A minibinder for a MarR-type protein from Paracoccaceae

A leucine closes the target chain, offering a branched hydrophobic side chain and a polar backbone at the tip of a short glycine-rich tail. Nearby lie a pair of strands, the end of a helix and several loops, which together form the site considered here. The target is an HTH MarR-type domain-containing protein from Paracoccaceae, and the binder is a miniprotein of 65 residues.

Target sequence: MSMTHDNRAARHALIWTAACELGEFTYADLAARAEVSLSTVQNVVKAWLRQERAVELDKGPKRALRFRVVADGQVPAELRADGRKRRAETAQGNCWTAMRRLRSFTPTDIAAHASTDTCEVRRDFAQSYCQMLSRAGYLHVLKKALPGRREATYRLARNSGPLAPVERRVRAVYDPNESQITHVAGGL

Starting binder sequence: QDDEAKEVDLNIPVDPARPLSDEERRALIKAELNRALREHGFTEILDATVAYGPDHLHLTVTYRQ

Modelled complex:
Amino acid sequence: MSMTHDNRAARHALIWTAACELGEFTYADLAARAEVSLSTVQNVVKAWLRQERAVELDKGPKRALRFRVVADGQVPAELRADGRKRRAETAQGNCWTAMRRLRSFTPTDIAAHASTDTCEVRRDFAQSYCQMLSRAGYLHVLKKALPGRREATYRLARNSGPLAPVERRVRAVYDPNESQITHVAGGL
Amino acid sequence: QDDEAKEVDLNIPVDPARPLSDEERRALIKAELNRALREHGFTEILDATVAYGPDHLHLTVTYRQ
């Protein structure tokens, strides 16, 4: 099964990798290296230019447009037709989007509405995410779960925006000589 | 009999109208972890995670005494 057919983000990352390997390139160079259409390359490079993740170079002797990427970071975001950044599809992101649209929901409802052809969301995942969000204050419990009888029903208590709230892992340094945590690190 | 893993949920109030810097969040988390250490007497943190709520940081700490 083709990566470019079934996974938009993987195809985009392959085009970015090809651009980094080439260094300097024309649309034709990149299309050939990444094995994608010229039209796809043009759209992708235009999005990189808008995000300042690529730069246009002076034209060569044959007047072809030439480019170089700014390779000092992660793969750039894809852009939607309206120019906004396309977020990578994740199970938590899909669950959050469903929660923002439904008046009330169970974990089964969230799993059903969040699942796509490219991102399956199982009920157990949705249940765990609902429980985490409830503890963090994003959901109200409308009906408590009754084990073996019914799932909990929730409502969104706080709609903070389109990006899914997530847990972050905390790393800490404990110094037994001082009997205390002396440093907290991590991507917070 | 304190080799069993235990879990505690900690809440750190924050002002929803005032964004925190990364350093401020780390300082709040450090302070709360030390308060919990003194209260629960744990000697080993097995796992710690934070979720950012609208008016608090929610820490889940798994520890061993």
């Amino acid at each position: 099964m083709s990566m470019t057919h079934d996974n938009r983000a993987a195809r985009h990352a392959l085009i970015w990798t090809a651009a980094c390997e080439l260094g300097e390139f024309t649309y034709a160079d990149l299309a050939a290296r990444a094995e994608v259409s010229l039209s796809t390359v043009q759209n992708v490079v235009k999005a990189w230019l808008r995000q300042e993740r690529a730069v246009e170079l002076d034209k060569g002797p044959k007047r072809a447009l030439r480019f170089r990427v700014v390779a000092d970071g992660q793969v750039p975001a894809e852009l939607r037709a309206d120019g906004r950044k396309r977020r990578a599809e994740t199970a938590q992101g899909n669950c959050w989007t469903a929660m923002r649209r439904l008046r009330s929901f169970t974990p089964t409802d969230i799993a059903a509405h969040a699942s796509t052809d490219t991102c399956e969301v199982r009920r157990d995942f949705a249940q765990s995410y609902c429980q985490m969000l409830s503890r963090a204050g994003y959901l109200h419990v409308l009906k408590k779960a009754l084990p073996g009888r019914r799932e909990a029903t929730y409502r969104l208590a706080r709609n903070s925006g389109p990006l899914a709230p997530v847990e972050r892992r905390v790393r800490a340094v404990y110094d037994p000589n001082e009997s205390q945590i002396t440093h907290v690190a991590g991507g917070l | 009999q304190d080799d069993e893993a235990k879990e505690v949920d900690l809440n750190i109030p924050v002002d929803p109208a005032r964004p925190l810097s990364d350093e401020e969040r780390r300082a709040l988390i450090k302070a709360e972890l030390n308060r919990a250490l003194r209260e629960h007497g744990f000697t080993e943190i097995l796992d710690a995670t934070v979720a950012y709520g609208p008016d608090h940081l929610h820490l889940t700490v798994t520890y061993r005494q």

All structures and outcomes described here are computed from predicted interfaces, not measured.

In the starting design, the binder's first helix lies along the target from Gln180 to the terminal Leu188. Its second strand pairs with the backbone of target Arg168 and Val170, and the following loop and third strand meet the target around Arg135 to Tyr138. Each variant is made from and compared with the working design, the best one found up to that point.

A48E+P54Q+H56K reduces predicted binding, and the starting design stays. Binder Ala48 originally pairs with the backbone of target Val170, Pro54 rests against target Gly137, Tyr138 and Arg158, and His56 hydrogen-bonds to the backbone of target Ala136. The variant cannot be placed reliably on the target, so its new contacts are unknown and no single substitution can be blamed.

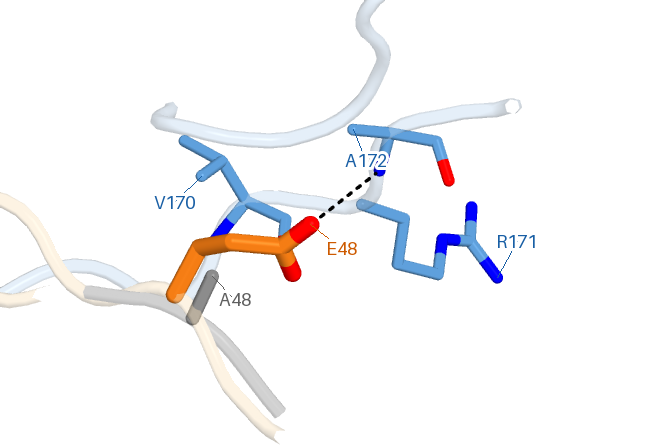
A48E beside target Val170, Arg171 and Ala172, with the old side chain in gray, the new one in orange and target residues in blue. These views use one predicted model apiece and draw its polar contacts as dashes; the text counts only contacts that most of the models share.

A51V improves predicted binding and becomes the working design. Ala51, on the binder's second strand, only grazes the target, whereas valine settles against target Met132, Ala136 and Glu167. Its added methyl groups probably fill space that alanine leaves open, and its branched shape suits a strand. Among other gains, binder Asp22 comes into contact with target Leu188.

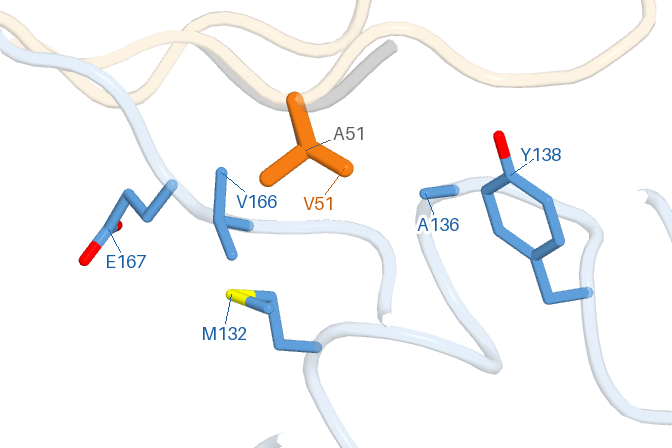
A51V among target Met132, Ala136 and Glu167.

With D9E+Y52S, predicted binding is improved, and both substitutions are kept. Position 9, on the binder's first strand, only brushes target Arg135 with either acid. On the second strand, Ser52 retains the hydrogen bond from its own backbone to target Tyr138 but gives up tyrosine's bond to the backbone of target Gly187. The contacts do not explain the gain, though they suggest that the ring is dispensable.

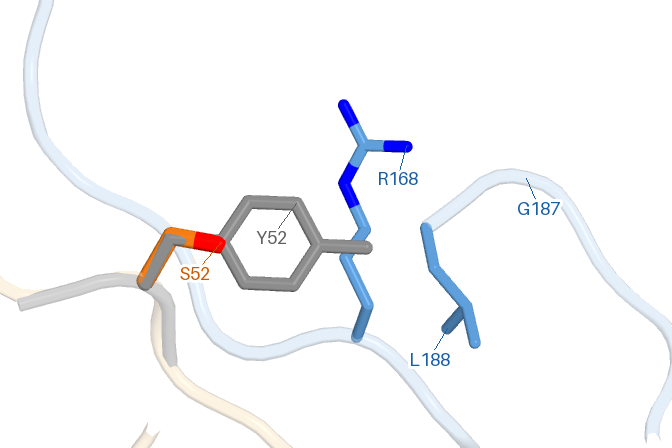
Y52S near target Arg168, Gly187 and Leu188.

K30R+L37R+A48I+T49R improves predicted binding and is carried forward. On the binder's helix, Arg30 keeps lysine's packing but not its hydrogen bond to target Thr182, while Arg37 stays against target Tyr174 and trades contact with Ile181 for a bond to the Ser179 backbone. On the second strand, Ile48 adds packing against target Val170 to the existing backbone pairing, and Arg49 replaces a hydrogen bond to target Glu167 with a salt bridge. The added hydrophobic contact and charge pairing are plausible contributors, but neither is tested alone.

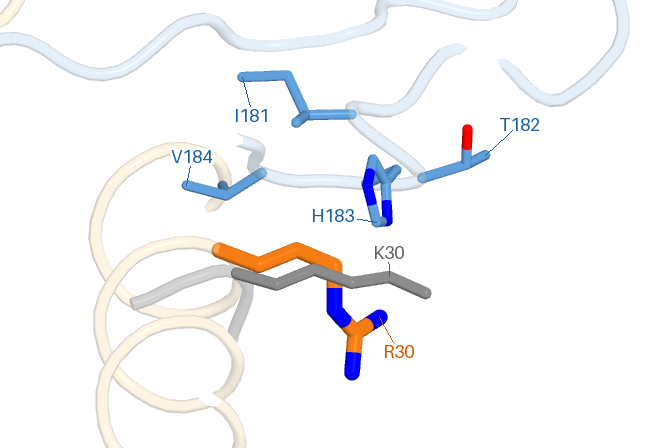
K30R alongside target Ile181, Thr182 and Val184.

Predicted binding improves with V14I+R25K+H40Y, which becomes the working design. Binder positions 14, in a loop, and 40, in the helix, have no lasting contact with the target before or after. Lys25 lies against target Leu188 as arginine did, and binder Asp22, a helical turn away, gains a hydrogen bond to that leucine's backbone. The tail may be held better as a result, although the substitution responsible is uncertain.

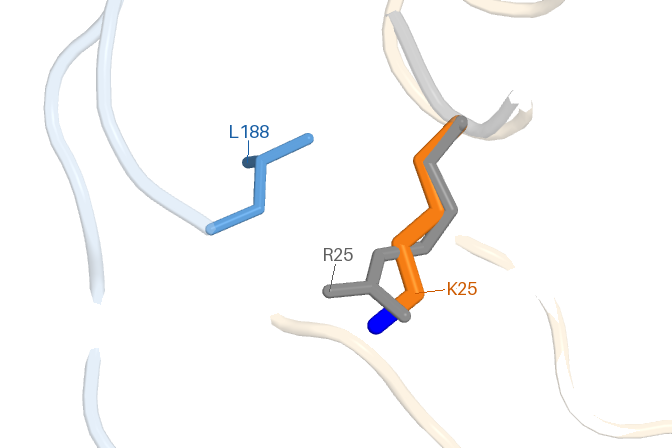
R25K next to target Leu188.

R26D+R30A+P54G+H56R greatly reduces predicted binding and is set aside. In the binder's helix, Asp26 lacks arginine's hydrogen bond to the backbone of target Gly186, and Ala30 reaches target Val184 but no longer Ile181 or Thr182. Gly54 and Arg56 keep only glancing contacts near the end of the target helix, while binder Asp22 and Lys25 release Leu188. The interface appears to loosen in separate regions at once.

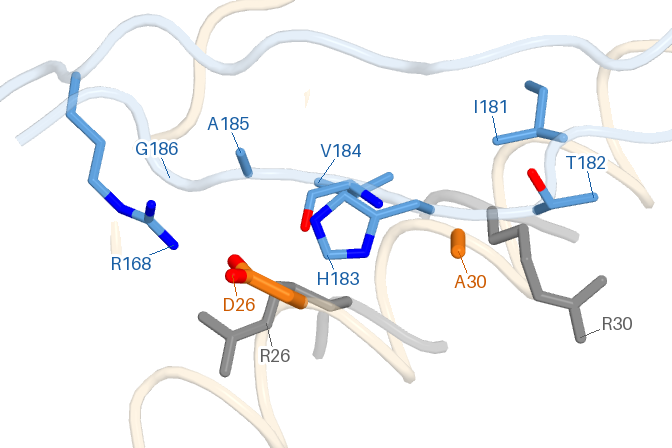
R26D+R30A facing the target segment from Ile181 to Gly186.

R26W causes a large reduction in predicted binding, so Arg26 stays. Tryptophan spreads over target Arg168, Val184, Ala185 and Gly186, but the hydrogen bond to the Gly186 backbone disappears. Binder Asp22 turns to a salt bridge with target Arg168, and both it and Lys25 leave Leu188. Broader packing seems a poor exchange for a hold on the tail.

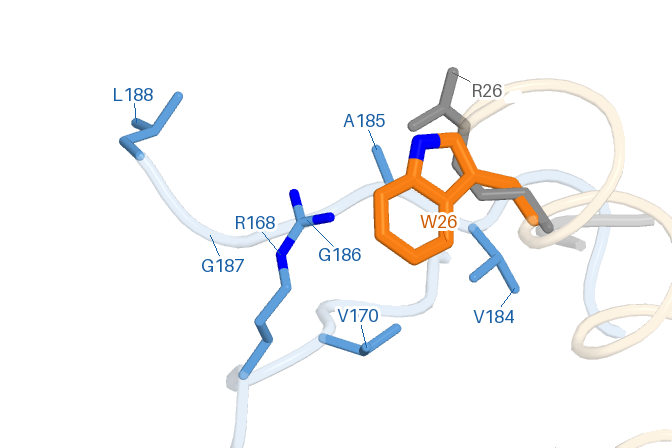
R26W with target Arg168 and the segment from Val184 to Leu188.

For K25M+N34F+R37W+V50Y, predicted binding is sharply reduced, and the variant is dropped. Met25 loses touch with target Leu188. Phe34 cannot reproduce asparagine's hydrogen bond to the backbone of target Ile181, and Trp37 touches target Tyr174 without the bond that Arg37 makes to it in the working design. Tyr50 preserves the strand pairing but shifts its packing from target Leu188 to Arg168. Lost polar contacts and a looser tail probably share the cost.

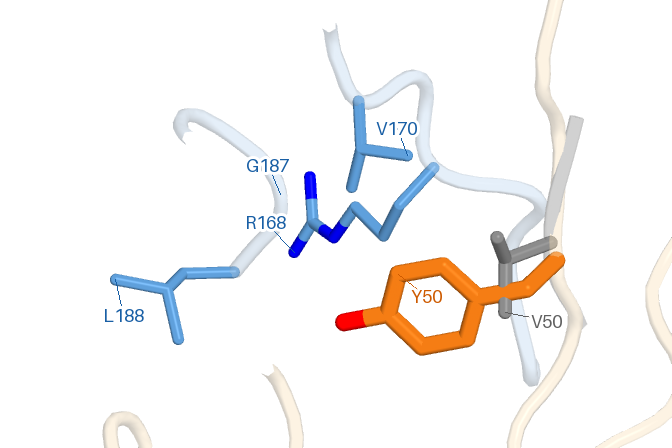
V50Y among target Arg168, Val170 and Leu188.

K25A reduces predicted binding and is not kept. Alanine scarcely reaches target Leu188, and binder Asp22 loses its hydrogen bond to the same residue. A new salt bridge between binder Glu9 and target Arg135 does not compensate. The likely value of lysine here is its long hydrocarbon stem, which lets a charged residue serve as a packing partner for leucine.

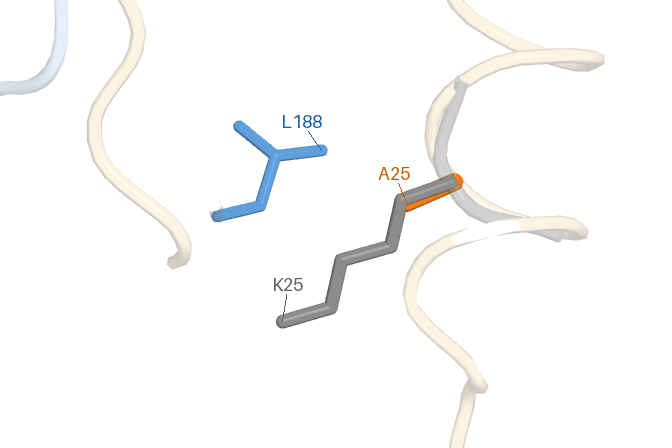
K25A beside target Leu188.

Predicted binding is reduced by I29L+P54V, leaving the working design as it is. Leu29 touches target Val184 and Leu188 as isoleucine does, and Val54 keeps proline's neighbors while adding a backbone hydrogen bond to target Ala136. The losses appear along the binder's helix, where Arg26, Arg30 and Leu33 part from target Ala185, Val184 and Ile181, respectively. The helix may sit less snugly, though either substitution could be the cause.

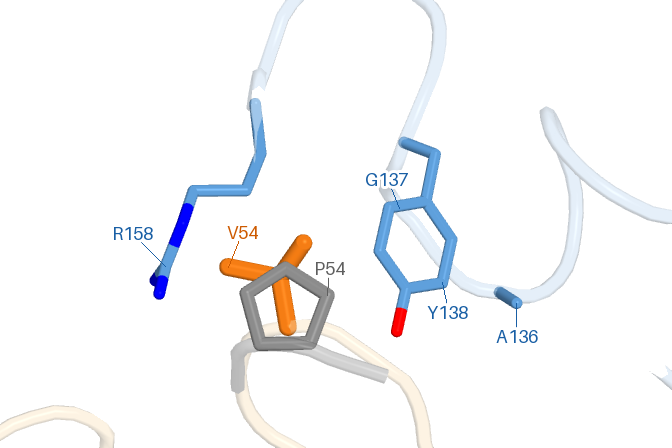
P54V near target Ala136, Gly137, Tyr138 and Arg158.

R49K+P54I reduces predicted binding and is discarded. Lys49 still touches target Glu167 but forms no salt bridge, and it now leans on the like-charged target Arg169. Ile54, which unlike proline has a backbone amide hydrogen, gains a bond to target Ala136 but loses contact with Gly137. As with valine at this position, the extra backbone bond does not offset the variant's other changes.

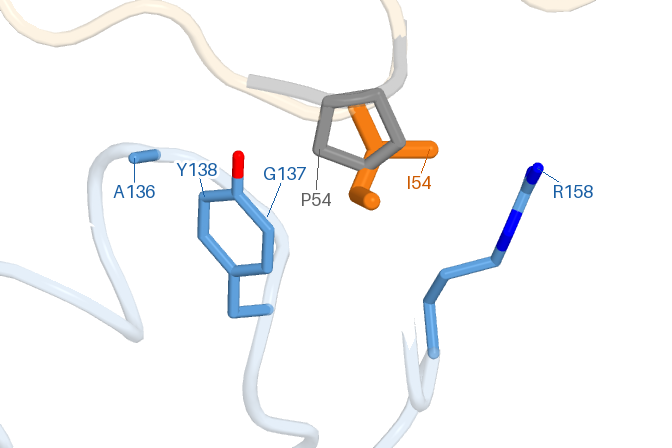
P54I with target Ala136, Gly137, Tyr138 and Arg158.

With N11H+R26F, predicted binding is greatly reduced, and neither substitution is retained. Position 11, on the binder's first strand, loses only a faint contact with target Arg135. Phe26 covers target Val184 to Gly186, but its ring cannot supply arginine's hydrogen bond, and binder Asp22 and Ile29 separate from target Leu188. The resemblance to R26W points to position 26 as the likelier cause.

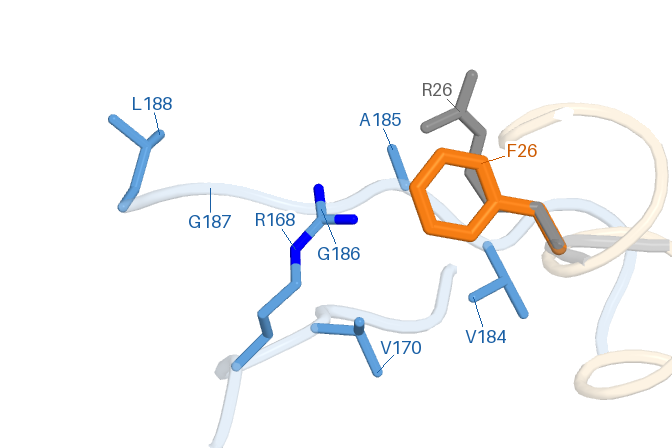
R26F facing target Val184, Ala185, Gly186 and Leu188.

I45V leaves predicted binding essentially unchanged, and the working design keeps isoleucine. This second-strand residue only skims target Ile181, and the shorter valine makes no persistent contact. The salt bridge between binder Arg49 and target Glu167 also disappears, which suggests that this bridge is not decisive by itself.

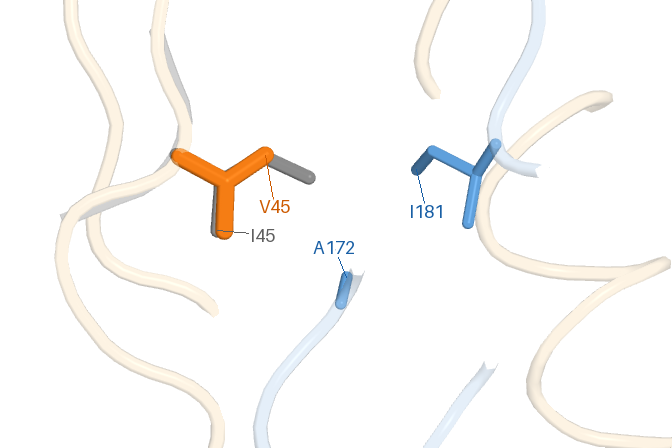
I45V near target Ala172 and Ile181.

R26I reduces predicted binding and is not adopted. Isoleucine touches target Val184 and Leu188 but gives up Ala185 and the hydrogen bond to Gly186. Binder Asp22 loses its bond to Leu188, and binder Ile29 comes off Val184. The penalty is smaller than with tryptophan, perhaps because isoleucine is easier to accommodate beside the tail, yet hydrophobic contact again fails to replace arginine.

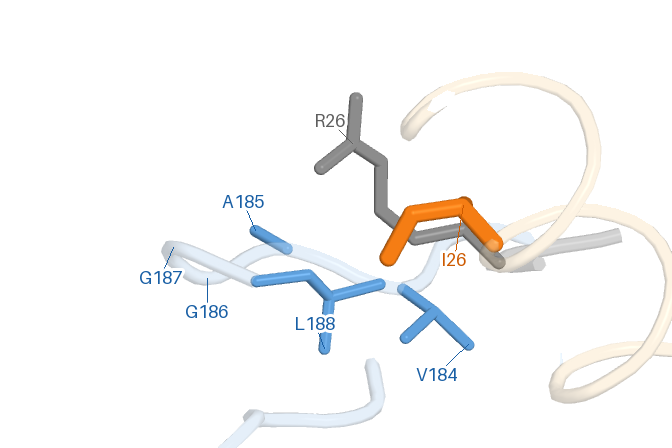
R26I along the target segment from Val184 to Leu188.

A large reduction in predicted binding follows G53W+H56V, which is set aside. In the binder's loop, Gly53 hardly meets the target, whereas tryptophan contacts target Leu133, Ala136, Tyr138 and Pro165, and binder Asp55 gains a salt bridge to target Arg158. However, Val56 loses histidine's hold on target Arg135 and Ala136. Binder Val51 and Pro54 also lose some packing, and Ser52 loses its backbone bond to Tyr138. The bulky ring may win its contacts by displacing its neighbors, though its effect cannot be separated from that of H56V.

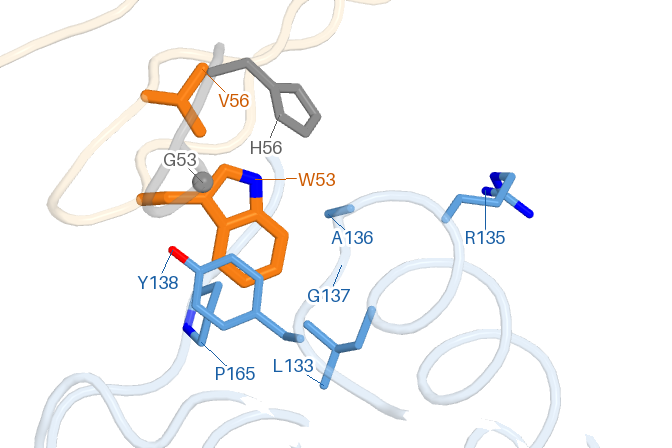
G53W+H56V among target Leu133, Arg135, Ala136, Tyr138 and Pro165.

K25D+R26E+R49K+H58T strongly reduces predicted binding, and the working design stands. Asp25 leaves target Leu188 for a salt bridge with Arg168, and Glu26 retains only its contact with target Val184. Lys49 keeps the bridge to target Glu167 this time, while Thr58 falls short of histidine's packing against target Arg135 and Ala136. Binder Asp22 loses its bond to Leu188, and Ile29 and Val50 lose contact with it. New charge pairs apparently do not repay the disruption around the tail.

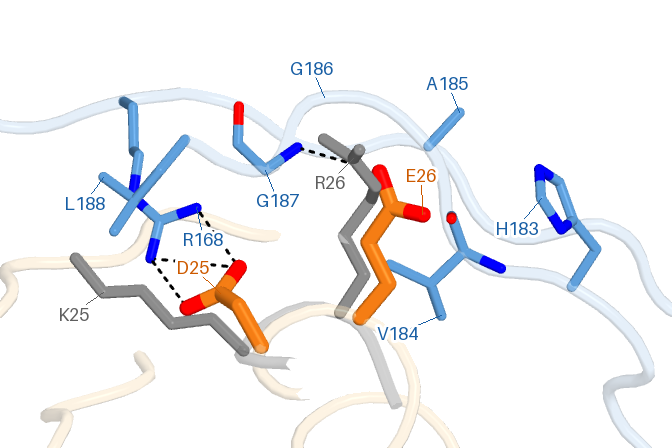
K25D+R26E near target Arg168, Val184, Gly186 and Leu188.

Predicted binding is greatly reduced by D22S+I29F, and the variant is not kept. Ser22 makes neither the hydrogen bond nor the packing contact that aspartate makes with target Leu188. Phe29 adds target Val170 to isoleucine's partners, but binder Lys25 leaves Leu188, and Arg26 moves onto it, losing its bond to target Gly186. Removal of the aspartate, crowding by the ring, or both could unsettle the tail.

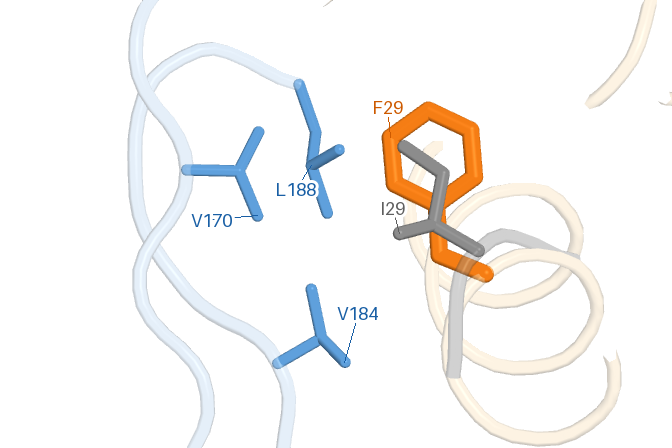
I29F among target Val170, Val184 and Leu188.

The best design overall is the working design reached with V14I+R25K+H40Y. It carries D9E+V14I+R25K+K30R+L37R+H40Y+A48I+T49R+A51V+Y52S. Its predicted binding is greatly improved over the start, and its interface is modelled with confidence.

Final binder sequence: QDDEAKEVELNIPIDPARPLSDEEKRALIRAELNRARREYGFTEILDIRVVSGPDHLHLTVTYRQ

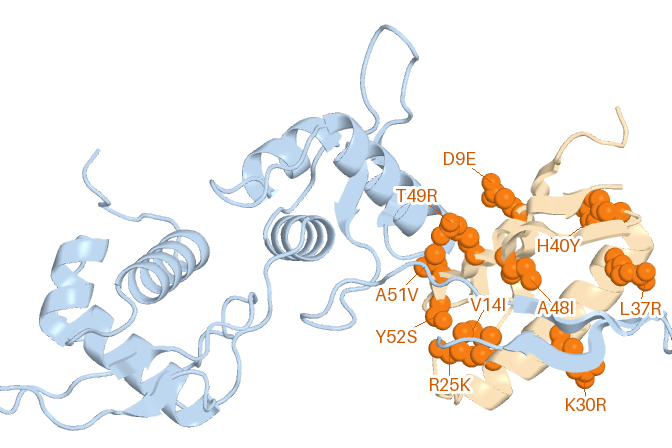
The final complex, with the target in pale blue, the binder in pale orange and side chains that differ from the start as orange spheres.

The predictions favor, above all, a binder helix that holds the target's tail through both packing and hydrogen bonds to its backbone. Arginine is preferred at binder position 26, where it lies along target Val184 and Ala185 and bonds to Gly186. Every variant with an acidic, aromatic or branched replacement fares worse. Around target Leu188, the favored arrangement is a hydrogen-bonding Asp22, a long side chain such as Lys25, and aliphatic Ile29 and Val50. Farther along the helix, the long Arg30 covers target Ile181, Thr182 and Val184, while polar Asn34 and Arg37 bond to target Ile181 and Tyr174, although their support comes only from combined substitutions.

On the binder's second strand, the predictions favor backbone pairing backed by branched hydrophobic side chains. Val51 is the one gain shown in isolation, while Ile48 against target Val170 and Arg49 beside target Glu167 belong to a jointly favorable set. Near the end of the target helix, the preferred binder has a compact run of Ser52, Gly53 and Pro54, followed by histidines at 56 and 58. The changes to avoid are acids at 25 and 26, shortened side chains facing the tail, and bulky aromatic rings that add contacts at the expense of existing hydrogen bonds.